Side-chain swaps in a nanobody against the mRNA interferase YafO

The target, YafO from Alteromonadales: MEVSVEFSAKLEAGIEQYEFKIKPLQADLEAYFSGIKKPHYLGKDAPFERPEGIESAEVHHLHVFIEGISCLDTWEKSKTSDSYIVYTYGYMNEDAHLVMAIIKDGAHKKCRNHSTMRDFKKIAEEFREKC

The starting nanobody: DVQLVESGGGLVNPGGSLRLSCAASGRTFSIKTMGWFRQAPGKEREFVVAITWGGITFDAVSLEGRFTISRDNAKNTVYLQINSLRPEDTAVYYCASGTGGRRWLVYNPENYDYWGQGTLVTVSS

The two are predicted to dock like this:
């Protein structure tokens, strides 16, 4: 079964504004989701449990180490950081993945915002209905 | 607050078999997945096998099916059966517990919250 990684339209629309390098990340995420290789800059991967009700949408945060931003001591101890890749995966096809956000800094604070999290939940639900 | 204790390691001849045990205690109701990892000298810790609470198993393809995990829920214990042992299987074997149940999550050691101290398996040449 072939793994796929898509980026949300909102995230793609912001790429030029922030000069993100999506294609190398996409290949690394494909390897990660296939179980073949975990790039060293990817860390702990967990679903969000808050706000209430988000669990059914399988919204996950994957910690990322970013040189010059992430705290090395924290990363060495727990592979956690304040930088997230926020994603979901398909309901019928769990090999289909959608990246909804790449948060380079301040991820914990941003993901305490209920409006932000409701937006992730809505996007994830729409993706999971189609896949 | 899960404690994991491995046992059953030791010295074995090539071609032999060994059964490792991992007893879990404490807040075991939170365990969704139990896994075995190993670390050979000079190498990174690598995934071996895992079993979910529902009994679904995952194994590393590179190990060619020689490693089998089983679970006794009444005893909160998982077992690792190692067959056809080879010298390259020499490693410290670790038991781990976590909450992930998806393929990519069970392979990622960062998704296991509790780890045992490890048990050494040595396969003589």
């Amino acid at each position: 079964m072939e793994v796929s990684v898509e980026f949300s339209a909102k995230l793609e629309a912001g790429i030029e504004q922030y000069e993100f390098k999506i294609k190398p990340l996409q290949a690394d995420l494909e390897a990660y989701f296939s179980g073949i290789k975990k790039p060293h800059y990817l860390g702990k991967d967990a679903p969000f449990e808050r706000p209430e009700g988000i669990e059914s949408a399988e919204v996950h945060h994957l910690h990322v180490f970013i040189e010059g931003i992430s705290c090395l001591d924290t990363w060495e101890k727990s592979k956690t950081s304040d930088s997230y890749i926020v994603y979901t995966y398909g309901y019928m096809n769990e090999d289909a993945h959608l990246v909804m956000a790449i948060i380079k800094d301040g991820a914990h604070k941003k993901c305490r915002n209920h409006s932000t999290m409701r937006d992730f939940k809505k996007i994830a639900e729409e993706f999971r209905e189609k896949c | 607050d899960v404690q994991l204790v491995e046992s059953g390691g030791g010295l074995v001849n090539p071609g032999g078999s060994l059964r490792l045990s991992c007893a879990a205690s404490g807040r075991t109701f939170s365990i969704k997945t139990m896994g075995w990892f190993r670390q050979a000298p000079g190498k990174e810790r690598e995934f071996v096998v895992a079993i979910t609470w529902g009994g679904i198993t995952f194994d590393a393809v590179s190990l060619e099916g020689r490693f089998t995990i089983s679970r006794d829920n009444a005893k909160n214990t998982v077992y690792l059966q190692i067959n056809s042992l080879r010298p390259e299987d020499t490693a410290v074997y670790y038991c781990a517990s976590g909450t992930g149940g998806r393929r990519w999550l069970v392979y990622n050691p960062e998704n296991y919250d509790y780890w045992g101290q490890g048990t050494l398996v040595t396969v003589s040449s």

The site lay across YafO strands bearing Gly43 to Asp45, Tyr87, Tyr89 and His97, beside helix residues Tyr32 and Phe33 and a loop including Gly35 to Lys38. The nanobody met it with CDR3, its third antigen-binding loop. Numbering is sequential along each chain and follows no antibody scheme. All structures and effects on binding were computed, not measured. Every swap was made in the nanobody, and each mutant was built on and compared with the reference, the best design up to that point.

1. Arginine 102 went to methionine, arginine 103 to tryptophan and asparagine 111 to arginine. The arginines had formed salt bridges with target Glu94 and Asp95, and Asn111 had hydrogen-bonded to the backbone of target Asp45. The modelled interface deteriorated sharply. No reliable pose emerged, plausibly in part because the acidic pair lost its partners.

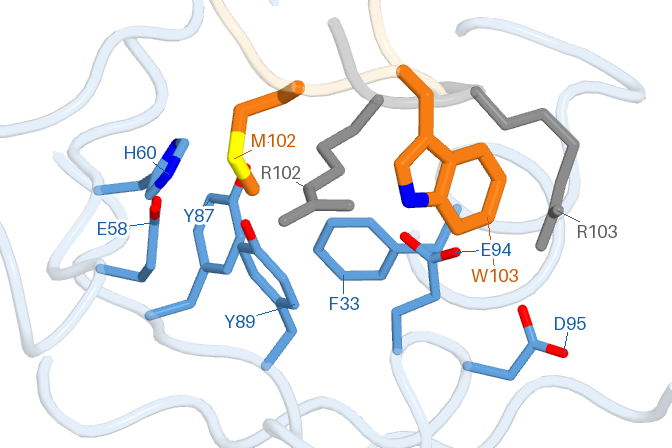
The swaps to Met102 and Trp103 on the reference pose, with old side chains gray, new ones orange and target residues, including Glu94 and Asp95, blue. Here and below, any dashes link polar atoms that lie close in one sampled model; the description keeps to bonds found in a majority of the models.

2. Asparagine 111, which lay against target Asp45 and bonded to its backbone, became glycine. The modelled interface deteriorated, and the nanobody's placement became uncertain. Glycine has no side chain and loosens a loop, and either property could have been responsible.

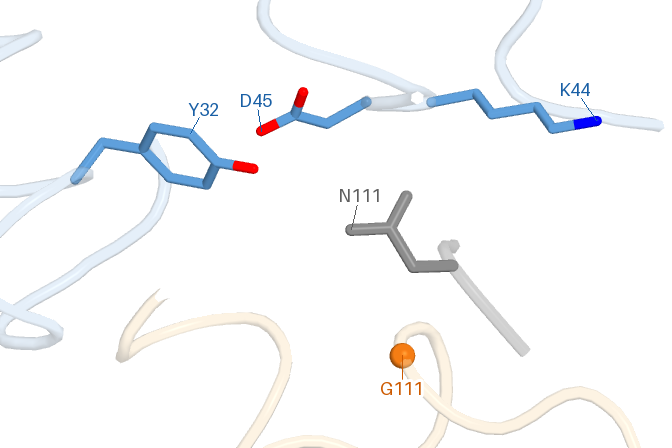
Asparagine 111 to glycine, near target Tyr32, Lys44 and Asp45.

3. This mutant changed tryptophan 104 to leucine, tyrosine 107 to glutamine and aspartate 113 to threonine. Trp104 had nestled among target Tyr32, Phe33, Tyr87, Tyr89 and His97, while Tyr107 touched target Gly35 and Asp113 paired with target Lys44. A large deterioration of the modelled interface followed, with no dependable pose. Removing the big ring from its aromatic surroundings was a likely contributor, though it was not isolated.

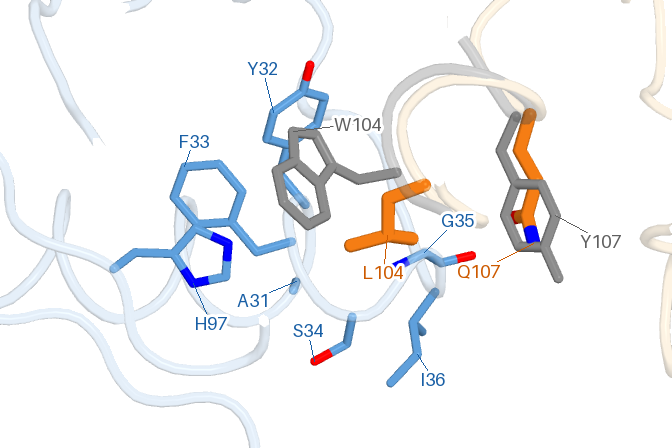
The swaps to Leu104 and Gln107 on the reference pose, near target Tyr32, Phe33 and Gly35.

4. Arginine 102 was swapped to isoleucine, arginine 103 to glutamate and tyrosine 107 to tryptophan. Their target partners had included Glu94, Asp95 and Gly35, respectively. The modelled interface deteriorated severely, and the nanobody could not be placed with confidence. Trading two positive charges for a negative one probably suited this acidic edge poorly.

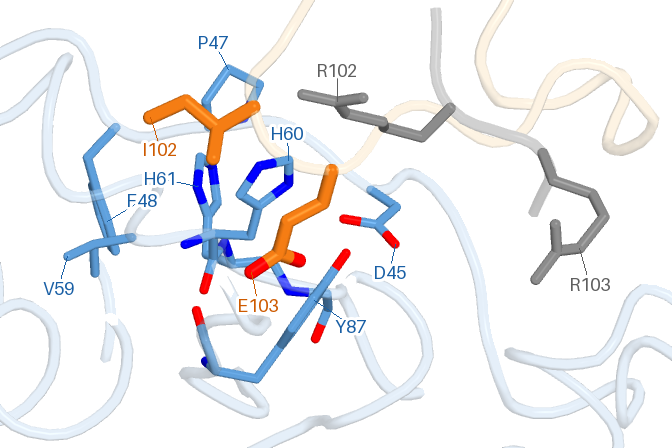
The swaps to Ile102 and Glu103 on the reference pose, with target Asp45, His60 and Tyr87.

5. Threonine 33 in CDR1 went to valine, glycine 54 in CDR2 to aspartate and tyrosine 107 to phenylalanine. Only Tyr107 had a steady partner, target Gly35. The modelled interface was essentially unchanged, so the reference stayed. Phe107 kept that contact. Binder Glu110 gained a salt bridge to target Lys38, but it and binder Asn108 let go of target Gly43, perhaps an even trade.

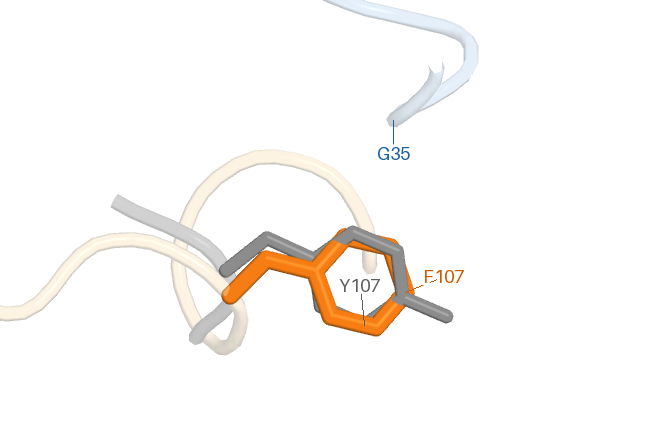
Tyrosine 107 to phenylalanine, beside target Gly35.

6. Arginine 102 became glycine, tryptophan 104 histidine and asparagine 111 phenylalanine. They had hydrogen-bonded to the target's Tyr89, Tyr87 and Asp45 backbone, respectively. The modelled interface deteriorated greatly. With all these changed together and no trustworthy pose, the loss could not be apportioned.

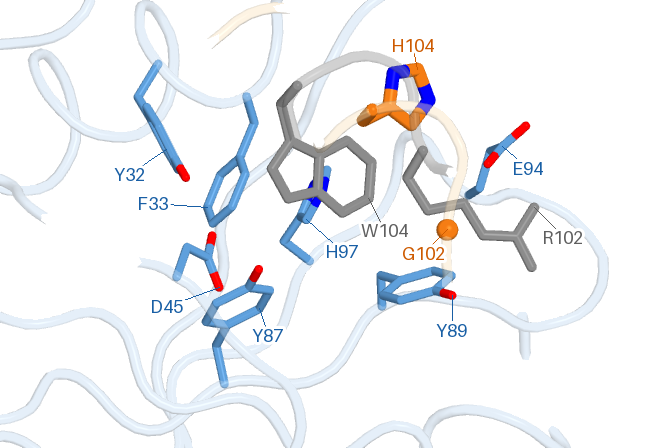
The swaps to Gly102 and His104 on the reference pose, near target Tyr87, Tyr89 and Glu94.

7. Glycine 54 went to aspartate, isoleucine 56 to serine and tyrosine 107 to phenylalanine. Tyr107 had rested on target Gly35, while the CDR2 pair had no lasting contact. The modelled interface improved, and this mutant, with all three swaps, became the reference. Phe107 still met Gly35, and Asp54 and Ser56 found no steady partners, so the contacts did not explain the gain.

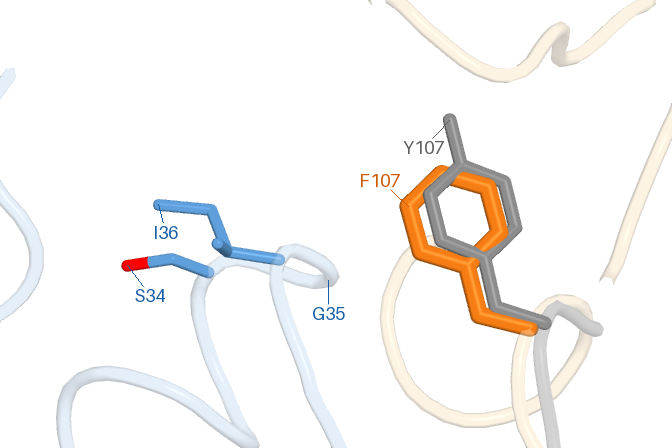
Tyrosine 107 to phenylalanine, near target Ser34, Gly35 and Ile36.

8. Tryptophan 104, seated in the target's aromatic cluster and hydrogen-bonded to its Tyr87, was swapped to glutamine. The modelled interface deteriorated sharply, leaving no convincing pose. Glutamine can also donate a hydrogen bond, which suggested that the broad indole ring itself mattered.

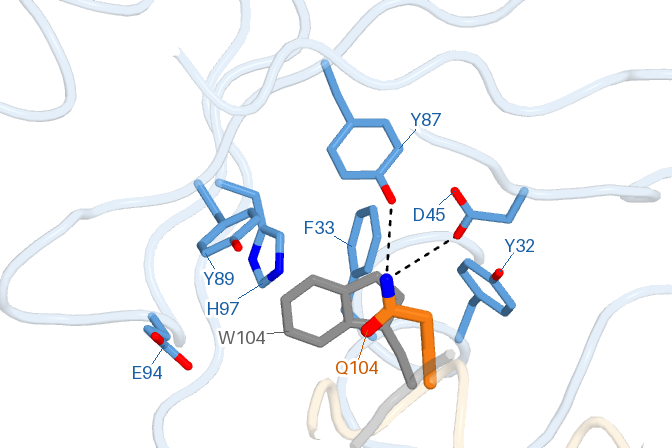
Tryptophan 104 to glutamine, among target Tyr32, Phe33, Tyr87, Tyr89 and His97.

9. Leucine 105, which leaned on target Asp45, went to serine. This brought a deterioration in the modelled interface. Ser105 made no steady contact and, though polar, was presumably too short to reach the aspartate.

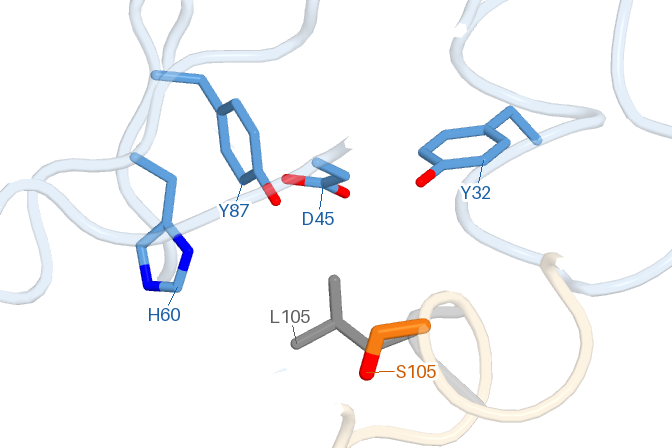
Leucine 105 to serine, near target Asp45, His60 and Tyr87.

10. Arginine 103 went to valine, tryptophan 104 to arginine and phenylalanine 107 to leucine. On the target they had engaged Asp95, the aromatic cluster and Gly35. The modelled interface deteriorated heavily, and the pose was uncertain. A flexible, charged chain probably replaced the indole poorly, although the other swaps may have contributed.

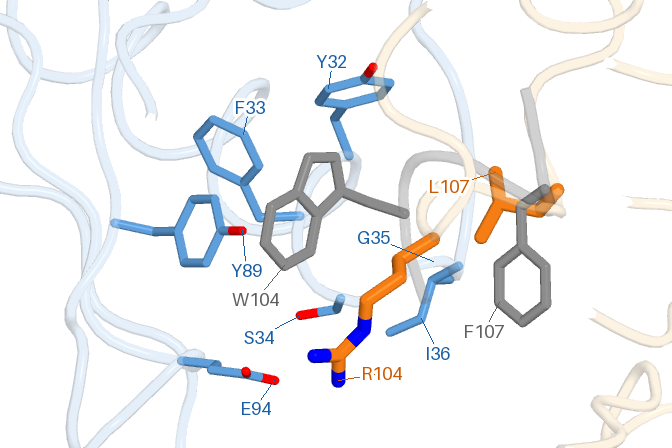
The swaps to Arg104 and Leu107 on the reference pose, near target Tyr32, Phe33 and Gly35.

11. Threonine 33, which had no steady target partner, alone became valine. The modelled interface deteriorated greatly. Val33 had no partner either, but the CDR3 contacts shifted: Arg103 gained a bond to the backbone of target Phe33, Asn108 lost target Lys38 and Gly43, and Glu110 also left Gly43. The threonine hydroxyl may have supported the loop indirectly. The same swap was tolerated in mutant 5, where its companions perhaps offset the cost.

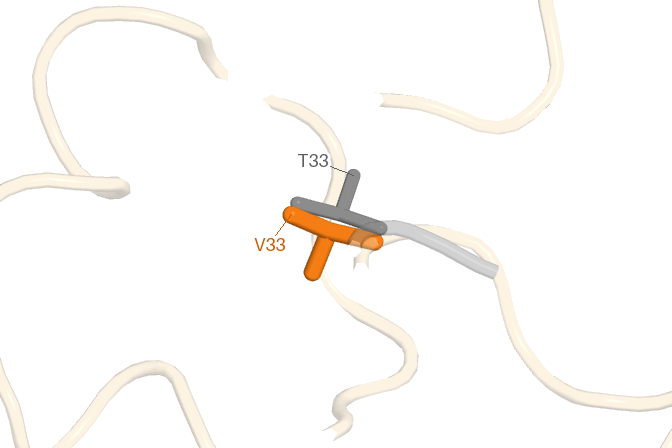
Threonine 33 to valine, with the old binder laid onto the new pose and no target residue near enough to draw.

12. Aspartate 113, which only grazed target Lys44 in this reference, was lengthened to glutamate. The modelled interface deteriorated. Glu113 held no steady contact, although binder Trp104 gained packing against target Tyr87 and binder Pro109 against target Lys38. Since the charge was conserved, its placement seemed to matter.

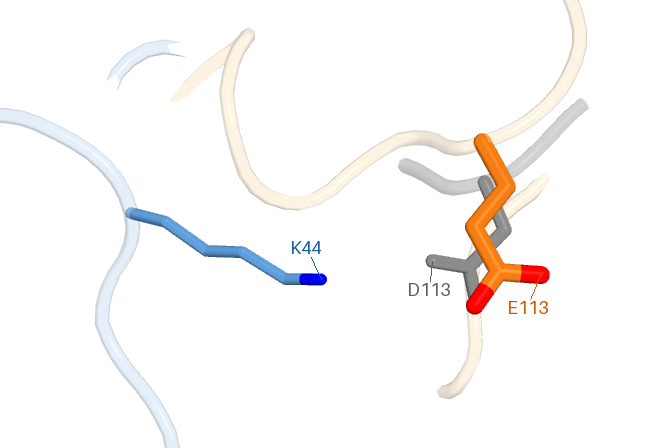
Aspartate 113 to glutamate, beside target Lys44.

13. Asparagine 111, the partner of target Asp45's backbone, went to tryptophan. The modelled interface suffered a large deterioration, with no reliable pose. Taken with the glycine result, this suggested that the spot suited a small amide able to bond to the strand without crowding it.

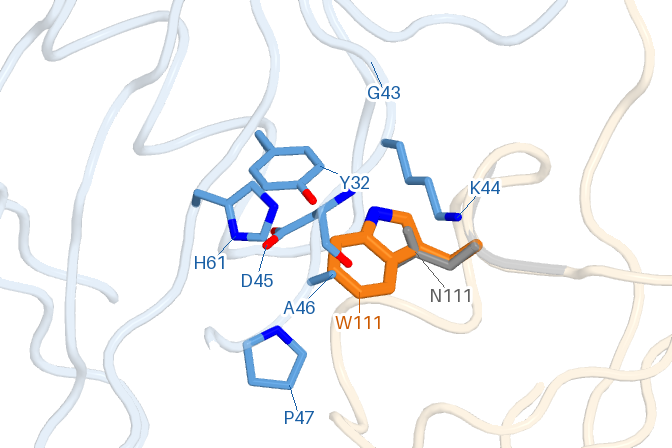
Asparagine 111 to tryptophan on the reference pose, near target Gly43, Lys44 and Asp45.

14. Arginine 103, salt-bridged to target Asp95, became proline. The modelled interface deteriorated severely. Pro103 had no steady partner, and hydrogen bonds vanished from binder Arg102 to target Tyr89 and from binder Asn108 to target Tyr32 and Gly43. A new bridge from binder Glu110 to target Lys38 did not compensate. Such scattered losses suggested that proline's constrained backbone distorted the loop.

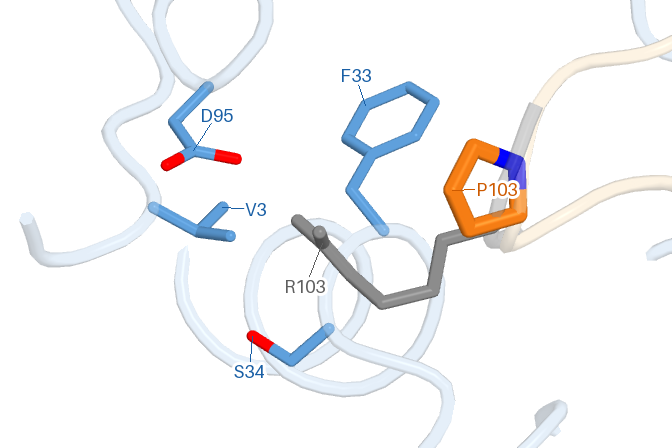
Arginine 103 to proline, near target Phe33, Ser34 and Asp95.

15. Glutamate 110, lying against target Gly43, Lys44 and Lys79, was shortened to aspartate. The modelled interface improved, making this the new reference. Asp110 kept Gly43 and Lys79, gave up Lys44 and formed a salt bridge with target Lys38, against which binder Pro109 now also packed. The shorter acid apparently engaged that lysine while leaving the nearby hydrogen bonds intact.

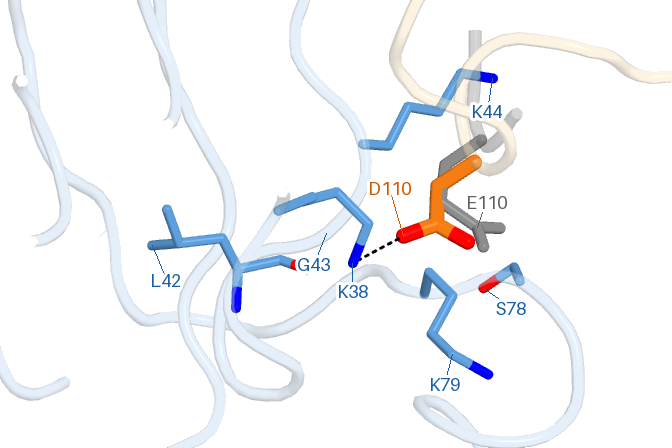
Glutamate 110 to aspartate, among target Lys38, Gly43, Lys44 and Lys79.

16. Tryptophan 104, still in the aromatic cluster and bonded to target Tyr87, went to tyrosine. The modelled interface deteriorated sharply, and no pose could be trusted. Even another hydrogen-bonding aromatic fell short, pointing to the indole's particular size and shape.

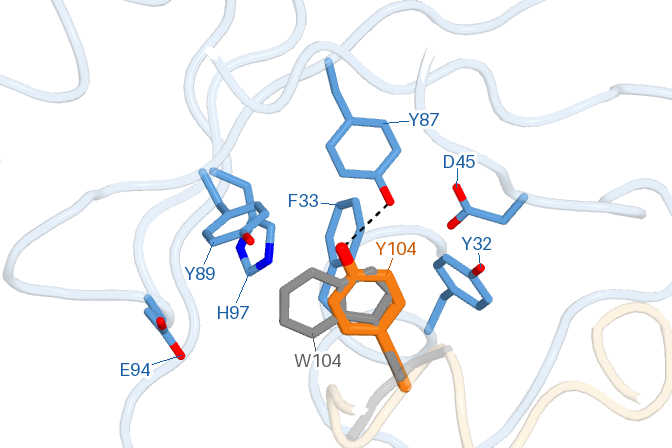
Tryptophan 104 to tyrosine, among target Tyr32, Phe33, Tyr87, Tyr89 and His97.

17. Arginine 103 went to tyrosine, phenylalanine 107 to glutamine and asparagine 108 to serine. Arg103 had by now merely brushed target Ser34, Phe107 had covered target Gly35 through Lys38, and Asn108 had bonded to target Tyr32 and Gly43. The modelled interface deteriorated. Tyr103 and Gln107 touched only Gly35, and Ser108 bonded to Lys38 instead. Binder Pro109 lost target Lys38, and framework Glu44 lost its bond to target His40. Thinner coverage of this target loop was a plausible cause.

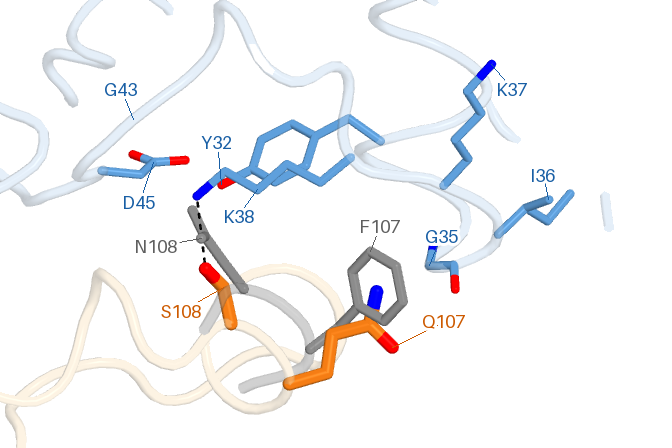
The swaps to Gln107 and Ser108, near target Tyr32, Gly35, Lys38 and Gly43.

18. Phenylalanine 107, spread along target Gly35, Ile36, Lys37 and Lys38, was returned to tyrosine. The modelled interface deteriorated. Tyr107 touched only Gly35, so the hydroxyl probably kept the ring from settling along the loop. This single swap supported a role for Phe107 in the gain of mutant 7.

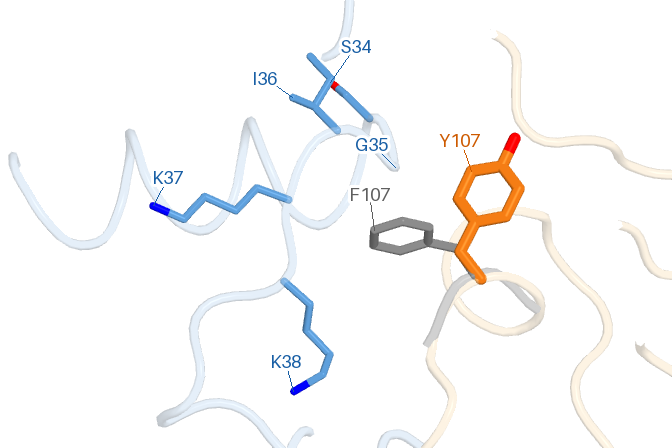
Phenylalanine 107 to tyrosine, beside target Ser34 through Lys38.

The best design was mutant 15: DVQLVESGGGLVNPGGSLRLSCAASGRTFSIKTMGWFRQAPGKEREFVVAITWDGSTFDAVSLEGRFTISRDNAKNTVYLQINSLRPEDTAVYYCASGTGGRRWLVFNPDNYDYWGQGTLVTVSS

It carried Asp54, Ser56, Phe107 and Asp110. Its modelled interface was greatly improved over the start, although the predicted structure was only moderately confident.

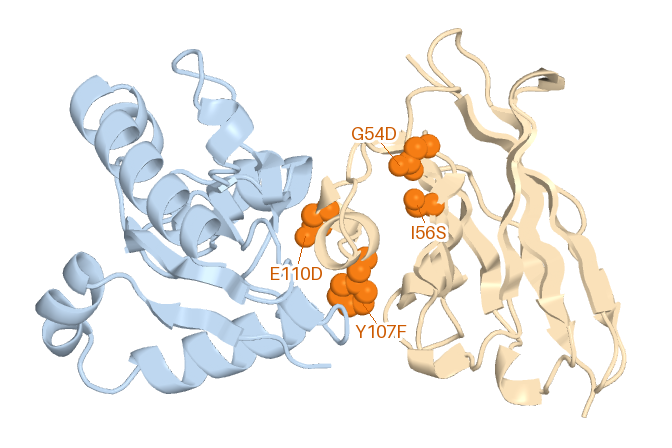
The final complex, with the target pale blue, the binder pale orange and side chains that differ from the start as orange spheres.

The predictions favored a CDR3 built around Trp104 in the target's aromatic cluster, where neither glutamine nor tyrosine could substitute. Around it they favored leucine at 105 and a small amide at 111 against target Asp45, a plain phenyl ring at 107 along the target's Gly35 loop, and short acids at 110 and 113 facing target Lys38 and Lys44. Binder Arg102, paired with target Glu94, and binder Asn108, bonded to target Tyr32 and Gly43, also looked worth keeping, though neither was swapped alone. The predictions argued against proline at 103, serine at 105, glycine or great bulk at 111, and valine in place of binder Thr33, which mattered despite having no steady contact with the target.